# Reading Substitutions in a Minibinder Against ScpB

The target is ScpB, a subunit of the bacterial SMC-Scp complex. The site combines hydrophobic and charged residues on several helices and neighbouring loops.

Target sequence: MSLKSIIESLFFVSNKPFSIKKLSQILKIEEEKIKEKIQELIKEYDNPDKGITIIKKESEYQMATNPQNTTIIQNFLKEETMGELTKPSLETLAIIAYRGPITKPELEQIRGINCSLILRNLLIKGLIETRENTKLNQISYIITFDFMRYLGINDIKNLPDYEKLSKNKSLDDFLKN

Starting 78-residue minibinder: SPLDELFDEVAYFFEQKGATWEEIDEAIERAIRRLPPRQAERLRREYEKIKRRSGGSDRPSPALLLHILFLVILIERE

The predicted pose of the binder on its target:
């Protein structure tokens, strides 16, 4: 059973990217060997006839669709995922995109309603994911890489006016009330 | 409300990924005509900034449509 094969399978089943450190911890294999095998996989998937590729983002790696197919994949995802979102879900998603990481209580302060069902639905659809805030011992929510791909961005900071809107004091005042 | 209606129209475009700038312009103008002056002024000002930054793009991107959705949320809640 080859190390490269195992890493490939982990990339395939996971909806989250992996760092070399995380893979080393999971597999109990030294990081340099993990890095070597990831580079081999990247080269093997660097092929325009492949529908799948391995991308690197901020020192993490993830299996994703080939960017050549972006338009057809975006249209497919629109029909399968976005077309079933309720207005409250889309409102919540927009807030998480600009204000994430955001906790459930913070989100409920903004929304004025219980968000448990909305959050569960967005999690199931793969549009948001949880992030542990170890400093506050809290769970918060951020948008996923899959949703960023739908948006046509590769970093949350590329959202229009992200710097200004993620730190808008008026929303902070709303949360305090 | 005019903001709720605007949100619904832009959300439709976002879900379809199929809006022209003319379609969004019309939706924004319909909302502006029915909004209180302060909200209308803010919506007009922020939307014009969005248009200038788009650099003559043929269609608004999904990220830019999400930006408009968030702008509507901000205006409604302030």
């Amino acid at each position: 059973m080859s190390l490269k094969s195992i890493i490939e399978s982990l990339f395939f089943v996971s909806n989250k990217p992996f760092s070399i450190k995380k893979l080393s911890q999971i597999l109990k294999i030294e990081e340099e060997k993990i890095k070597e095998k990831i580079q081999e996989l990247i080269k093997e998937y660097d092929n325009p006839d492949k529908g799948i590729t391995i991308i690197k983002k901020e020192s993490e790696y993830q299996m994703a669709t080939n960017p050549q197919n972006t338009t057809i994949i975006q249209n497919f995802l629109k029909e399968e995922t976005m077309g079933e979102l309720t207005k409250p879900s889309l409102e919540t998603l927009a807030i998480i995109a600009y204000r994430g990481p955001i906790t459930k209580p913070e989100l409920e302060q903004i929304r004025g309603i219980n968000c448990s069902l909305i959050l569960r639905n967005l999690l199931i659809k793969g549009l948001i994911e949880t992030r542990e805030n170890t400093k506050l011992n809290q769970i918060s929510y951020i948008i996923t890489f899959d949703f960023m791909r739908y948006l046509g961005i590769n970093d949350i900071k590329n959202l229009p006016d992200y710097e200004k809107l993620s730190k808008n004091k008026s929303l902070d005042d709303f949360l305090k009330n | 409300s005019p903001l709720d209606e605007l949100f619904d129209e832009v959300a439709y475009f976002f879900e379809q990924k199929g809006a022209t700038w003319e379609e969004i312009d019309e939706a924004i103008e319909r909302a502006i005509r029915r909004l209180p002056p302060r909200q209308a002024e803010r919506l007009r000002r922020e939307y014009e900034k969005i248009k200038r930054r788009s650099g003559g793009s043929d269609r608004p991107s999904p990220a830019l449509l999400l930006h408009i959705l968030f702008l509507v949320i901000l205006i409604e809640r302030e």

All structures and effects on binding here are computational calls, not measurements. Each trial alters the binder and is compared with the baseline, the best design so far.

## Trial 1

Does K17G reduce the binder's affinity for the target?

Prediction: No, affinity seems to increase. In a binder loop, K17 hydrogen-bonds to target Q74 and lies against K78 and Y150. Glycine only grazes the last two, while binder P62 gains contact with Y150 and binder I73 loses target I95. Removing a positive charge beside K78 may help, as may a more flexible loop. K17G joins the baseline.

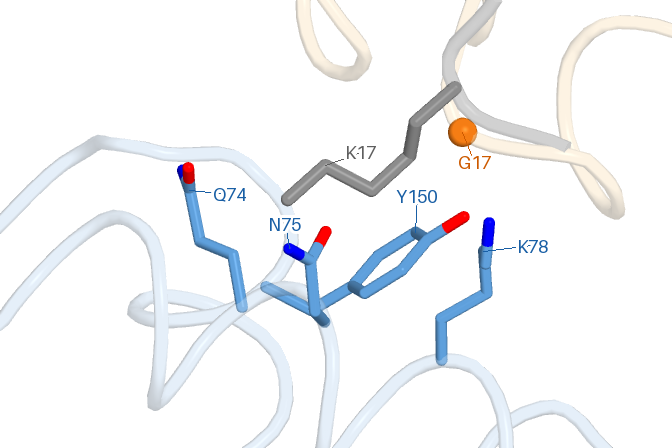
K17G near target Q74, K78 and Y150, with the old side chain gray, the new orange and target residues blue. Only one of the repeated predictions is pictured each time, with dashes for its possible hydrogen bonds; the text follows the consensus of the predictions, so the two can differ.

## Trial 2

Does the L74N variant show enhanced affinity over the baseline?

Prediction: No, diminished. On binder helix 4, leucine rests against target L171, whereas asparagine meets F174 and L175. A polar amide probably suits these hydrophobic neighbours poorly. L74 stays.

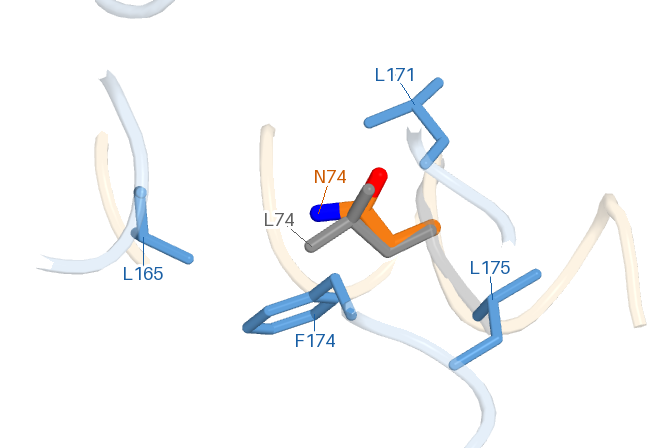
L74N near target L171, F174 and L175.

## Trial 3

Does the L64E variant bind less or more avidly than the baseline?

Prediction: About equally avidly. Either side chain at this helix 4 position only brushes target P160, so the added charge probably lies too far out to matter. The baseline keeps L64.

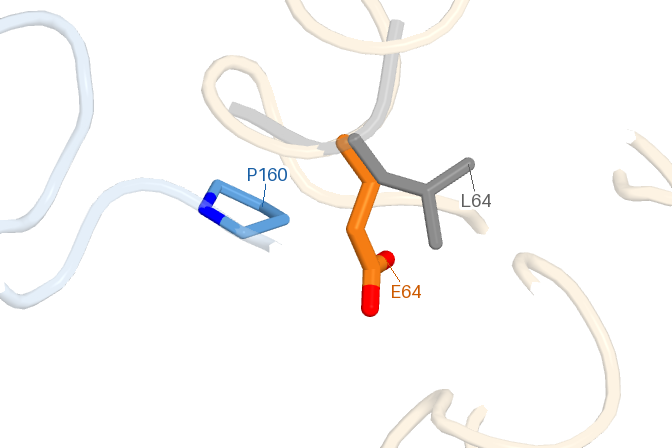
L64E near target P160.

## Trial 4

Should D8E be considered a gain-of-binding variant?

Prediction: No, binding is neutral. D8, on helix 1, forms a salt bridge with target K87, which the longer glutamate scarcely contacts. That bridge appears dispensable, though D8 is retained.

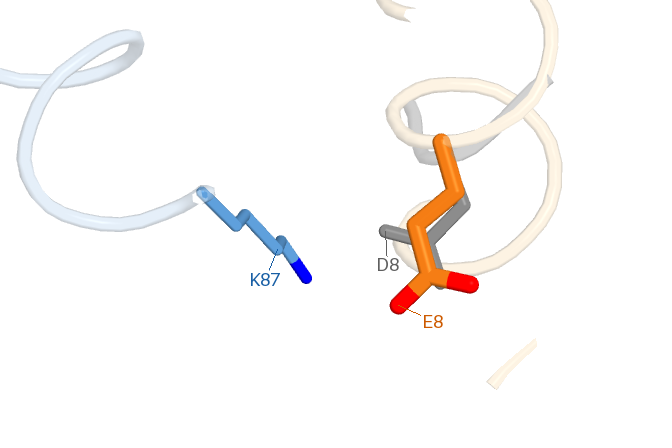
D8E near target K87.

## Trial 5

Does F7Y reduce affinity for the target?

Prediction: Yes, affinity seems to fall sharply. On helix 1, F7 nestles against target K87, L90 and E91. Tyrosine adds a hydrogen bond to the E91 backbone but loses L90, and binder F70 loses target L171. The hydroxyl may push the ring out of a snug hydrophobic fit, costing more than the new bond returns. F7 stays.

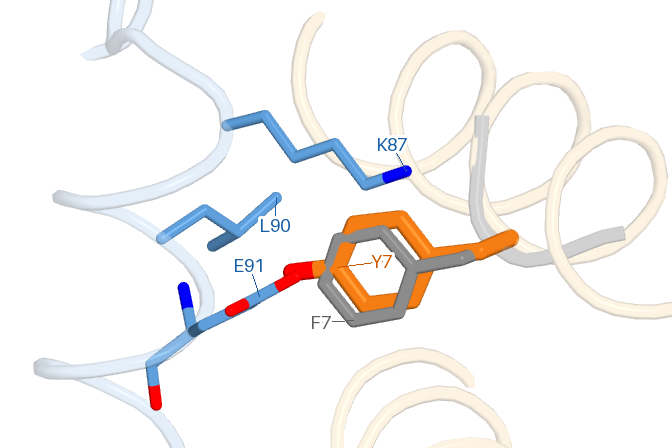
F7Y near target K87, L90 and E91.

## Trial 6

Does the variant with E15N and R53E show enhanced affinity over the baseline?

Prediction: Yes, enhanced. On helix 1, E15 only skims the target around M82. N15 contacts E84 and hydrogen-bonds to the L85 backbone, while its own backbone bonds to K78. On helix 3, R53E gives up a salt bridge with target D161, but binder K49 takes it over, and binder E46 pairs with target K164.

Better anchoring to the target loop is a plausible cause, but neither substitution is tested alone. Both enter the baseline.

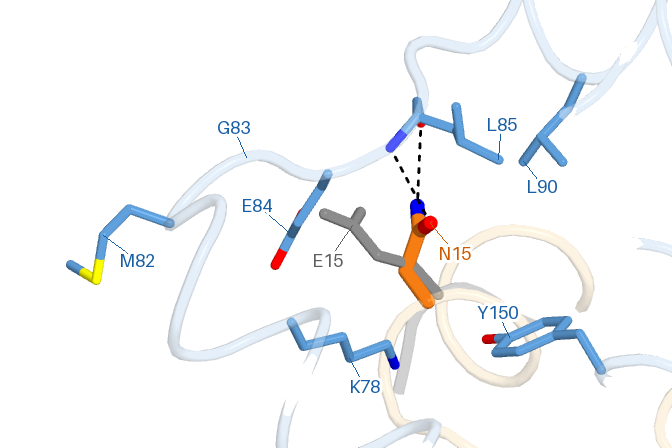
E15N near target K78, M82, E84 and L85.

## Trial 7

Does the variant with K49Y and L66W bind less or more avidly than the baseline?

Prediction: Far less avidly. K49Y removes helix 3's salt bridge with target D161. On helix 4, L66 fits against target A94, F147 and L151, and tryptophan additionally reaches A97 and Y98. Meanwhile, binder F14, H67 and F70 lose target F147, Y98 and I95, respectively. The bulky ring may displace its neighbours, although the two effects cannot be separated. Neither substitution is kept.

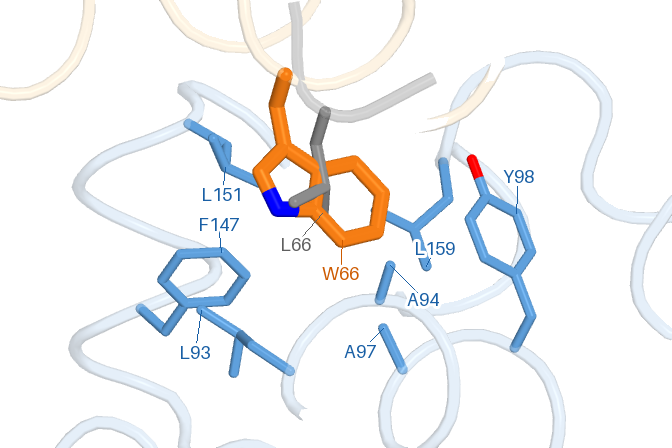
L66W near target A94, A97, Y98, F147 and L151.

## Trial 8

Should H67A be considered a gain-of-binding variant?

Prediction: Yes, it gains binding. On helix 4, histidine touches target Y98 and P160, while alanine keeps only P160. Binder K49 now leans against target D161, and binder E53 hydrogen-bonds to that residue's backbone. The smaller side chain may let helix 3 settle closer to this loop. H67A is carried forward.

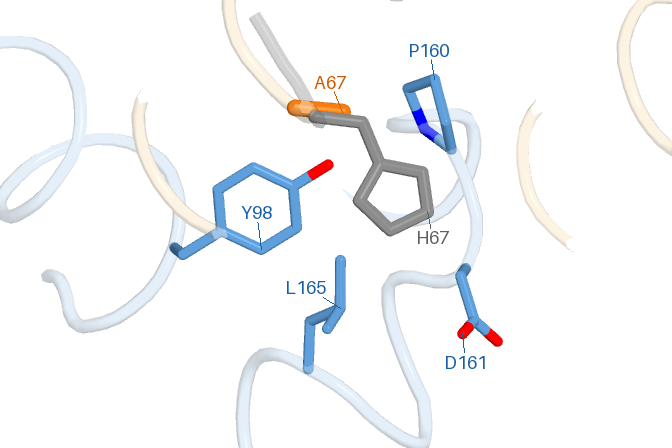
H67A near target Y98, P160 and D161.

## Trial 9

Does L66I reduce affinity for the target?

Prediction: No, affinity seems steady. Isoleucine on helix 4 preserves contact with target A94 and F147 and trades L151 for Y98. A hydrophobic side chain of the same size apparently serves as well. L66 remains.

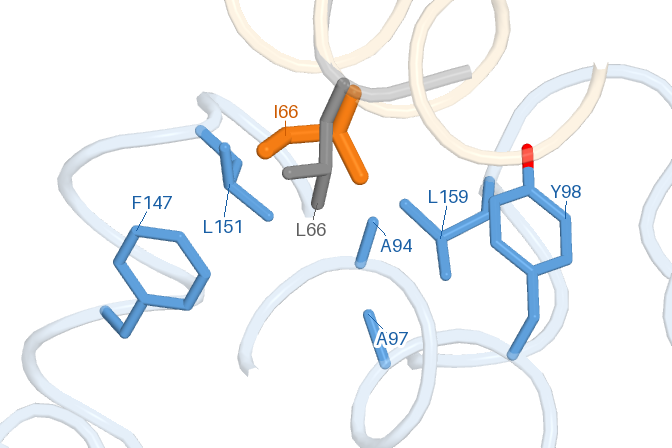
L66I near target A94, Y98, F147 and L151.

## Trial 10

Does the N15R variant show enhanced affinity over the baseline?

Prediction: No, comparable. Arginine on helix 1 exchanges target E84 for M82, G83 and L90, while binder L69 loses L90. Both asparagine and arginine hydrogen-bond to the target's L85 backbone, which may matter more than their size or charge. N15 stays.

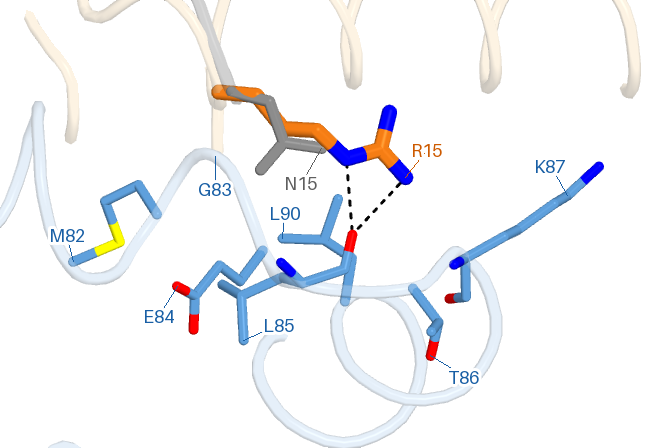
N15R near target M82, G83, E84, L85 and L90.

## Trial 11

Does the L64A variant bind less or more avidly than the baseline?

Prediction: About equally avidly. Alanine, like leucine, makes only glancing contact with target P160. Together with L64E, this suggests that this helix 4 side chain contributes little to the interface. The baseline is unchanged.

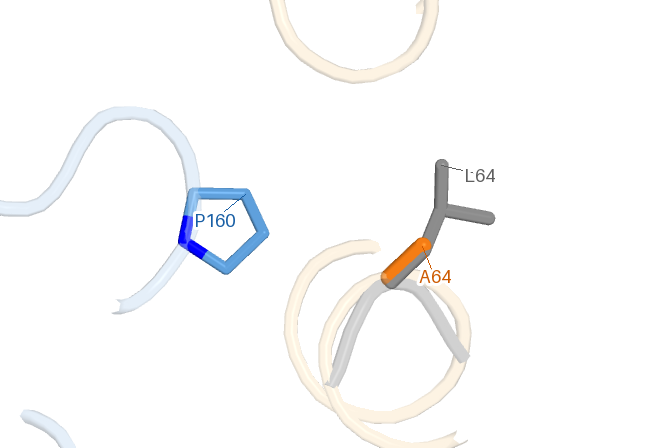
L64A near target P160.

## Trial 12

Should D8E combined with A11K be considered a gain-of-binding variant?

Prediction: No, binding is neutral. On helix 1, D8E again loses the salt bridge with target K87, though binder D4 now forms one. A11 hardly reaches target L90, whereas lysine lies along K87 and L90. Elsewhere, binder F14 loses target L151 and binder R77 loses L171, so gains and losses may cancel. Neither substitution is adopted.

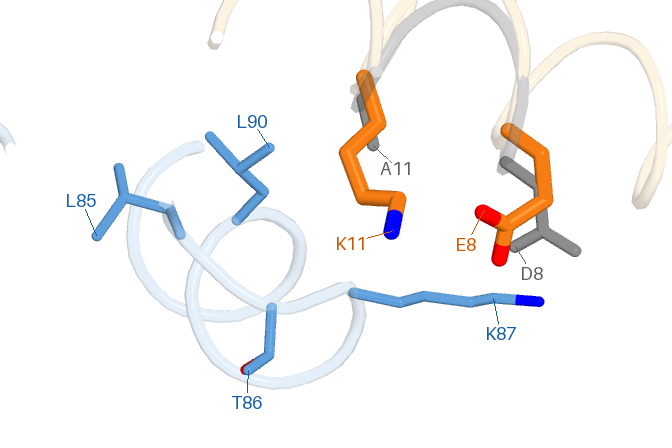
D8E and A11K near target K87 and L90.

## Trial 13

Does combining A63Q and L66Q reduce affinity for the target?

Prediction: Yes, affinity seems to drop steeply. On helix 4, A63 sits against target L151 and P160, and L66 against A94, F147 and L151. The variant cannot be placed reliably on the target, so its contacts are unknown. Polar glutamines probably suit this hydrophobic patch badly, and Q63 may also crowd it, but either substitution could be responsible. Both are discarded.

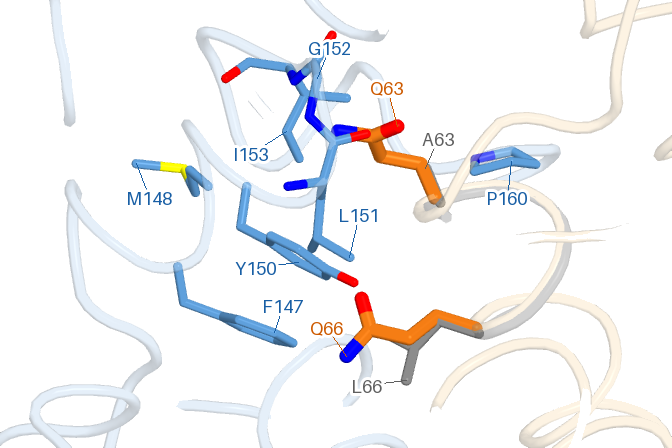
A63Q and L66Q overlaid on the baseline's pose, near target F147, L151 and P160.

## Trial 14

Does the P62V variant show enhanced affinity over the baseline?

Prediction: No, comparable. Valine on helix 4 keeps proline's contacts with target Y150 and L151 but drops Q74, and binder F14 loses Y150 and L151. A compact nonpolar residue seems sufficient, though the contacts do not explain why those losses cost so little. P62 is retained.

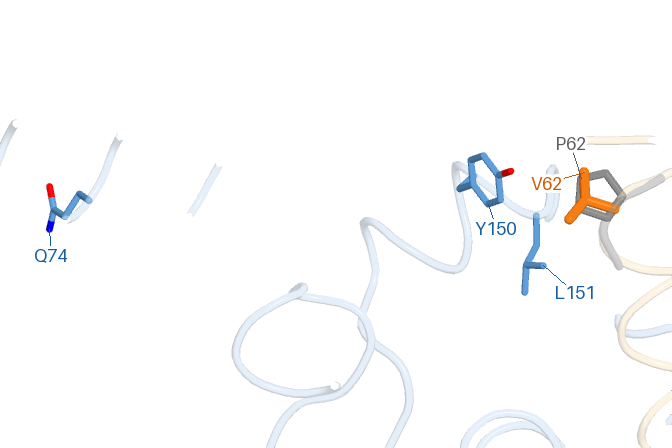
P62V near target Q74, Y150 and L151.

## Trial 15

Does the K49N variant bind less or more avidly than the baseline?

Prediction: About equally avidly. Asparagine on helix 3 forfeits the salt bridge with target D161 and only grazes D161 and K164. The bridge thus seems expendable. This points toward L66W as the problem in trial 7, without proving it, since both the replacement and the baseline differ. K49 stays.

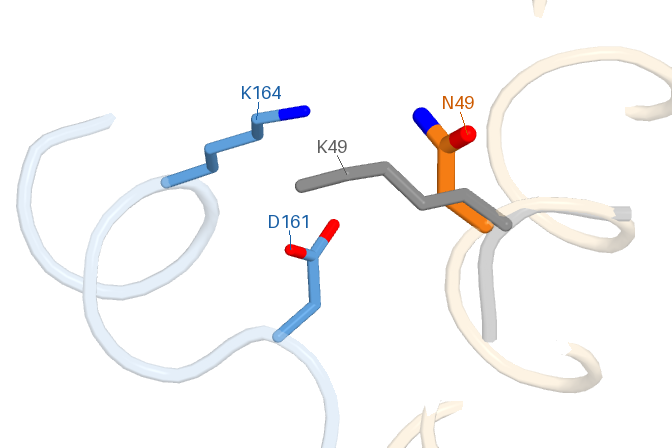
K49N near target D161 and K164.

## Trial 16

Should F70Y be considered a gain-of-binding variant?

Prediction: No, binding is neutral. On helix 4, both rings contact target A94, I95, Y98, R99, L165 and L171. Unlike position 7, this position apparently has room for a hydroxyl. The baseline keeps F70.

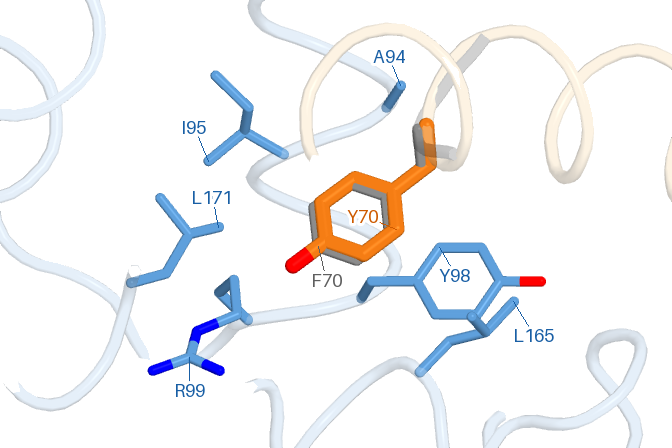
F70Y near target A94, I95, Y98, R99, L165 and L171.

## Trial 17

Does F70W reduce affinity for the target?

Prediction: No, affinity seems steady. Tryptophan keeps most of this helix 4 position's contacts, but replaces packing against target L165 with a hydrogen bond to its backbone. Binder L74 loses target L171. The pocket seems to accept a larger aromatic ring without rewarding it, and F70 remains.

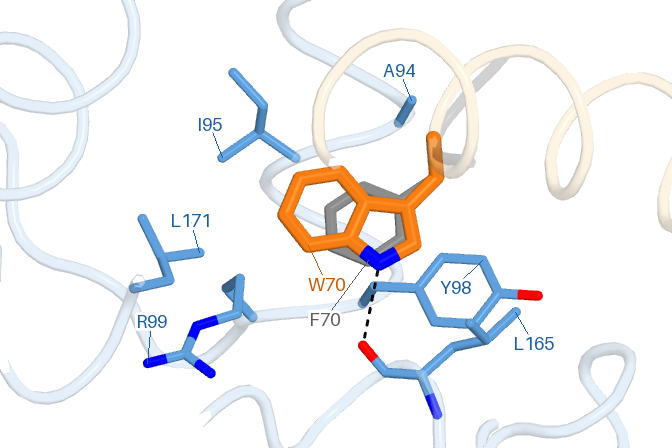
F70W near target I95, Y98, L165 and L171.

## The best design

The best design carries E15N, K17G, R53E and H67A. It has a confidently modelled interface and is predicted to bind far better than the starting binder.

Final sequence: SPLDELFDEVAYFFNQGGATWEEIDEAIERAIRRLPPRQAERLRREYEKIKRESGGSDRPSPALLLAILFLVILIERE

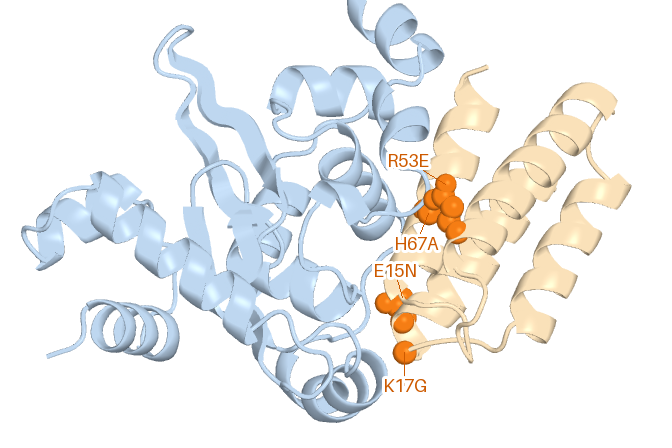
The final complex, with the target pale blue, the binder pale orange and side chains that differ from the start as orange spheres.

## What ScpB wants from a binder

The predictions favor a closely fitted hydrophobic face on binder helices 1 and 4. They support phenylalanine at position 7 against target L90, leucine or isoleucine at 66 against A94 and F147, an aromatic ring at 70 against I95 and Y98, and leucine at 74 against L171. Binder F14, L69, I73 and R77 also line the interface but are never varied.

Around that core, they favor glycine at 17, alanine at 67 and compact nonpolar residues at 62 and 63. Asparagine or arginine at 15 can hydrogen-bond to the target's L85 backbone, although the predicted gain with N15 comes together with R53E. Position 64 is tolerant, and the salt bridges from 8 and 49 each appear optional.

The predictions disfavor a hydroxyl at 7 and a polar amide at 74. On the evidence of paired substitutions only, they also warn against tryptophan at 66 and glutamines at 63 and 66.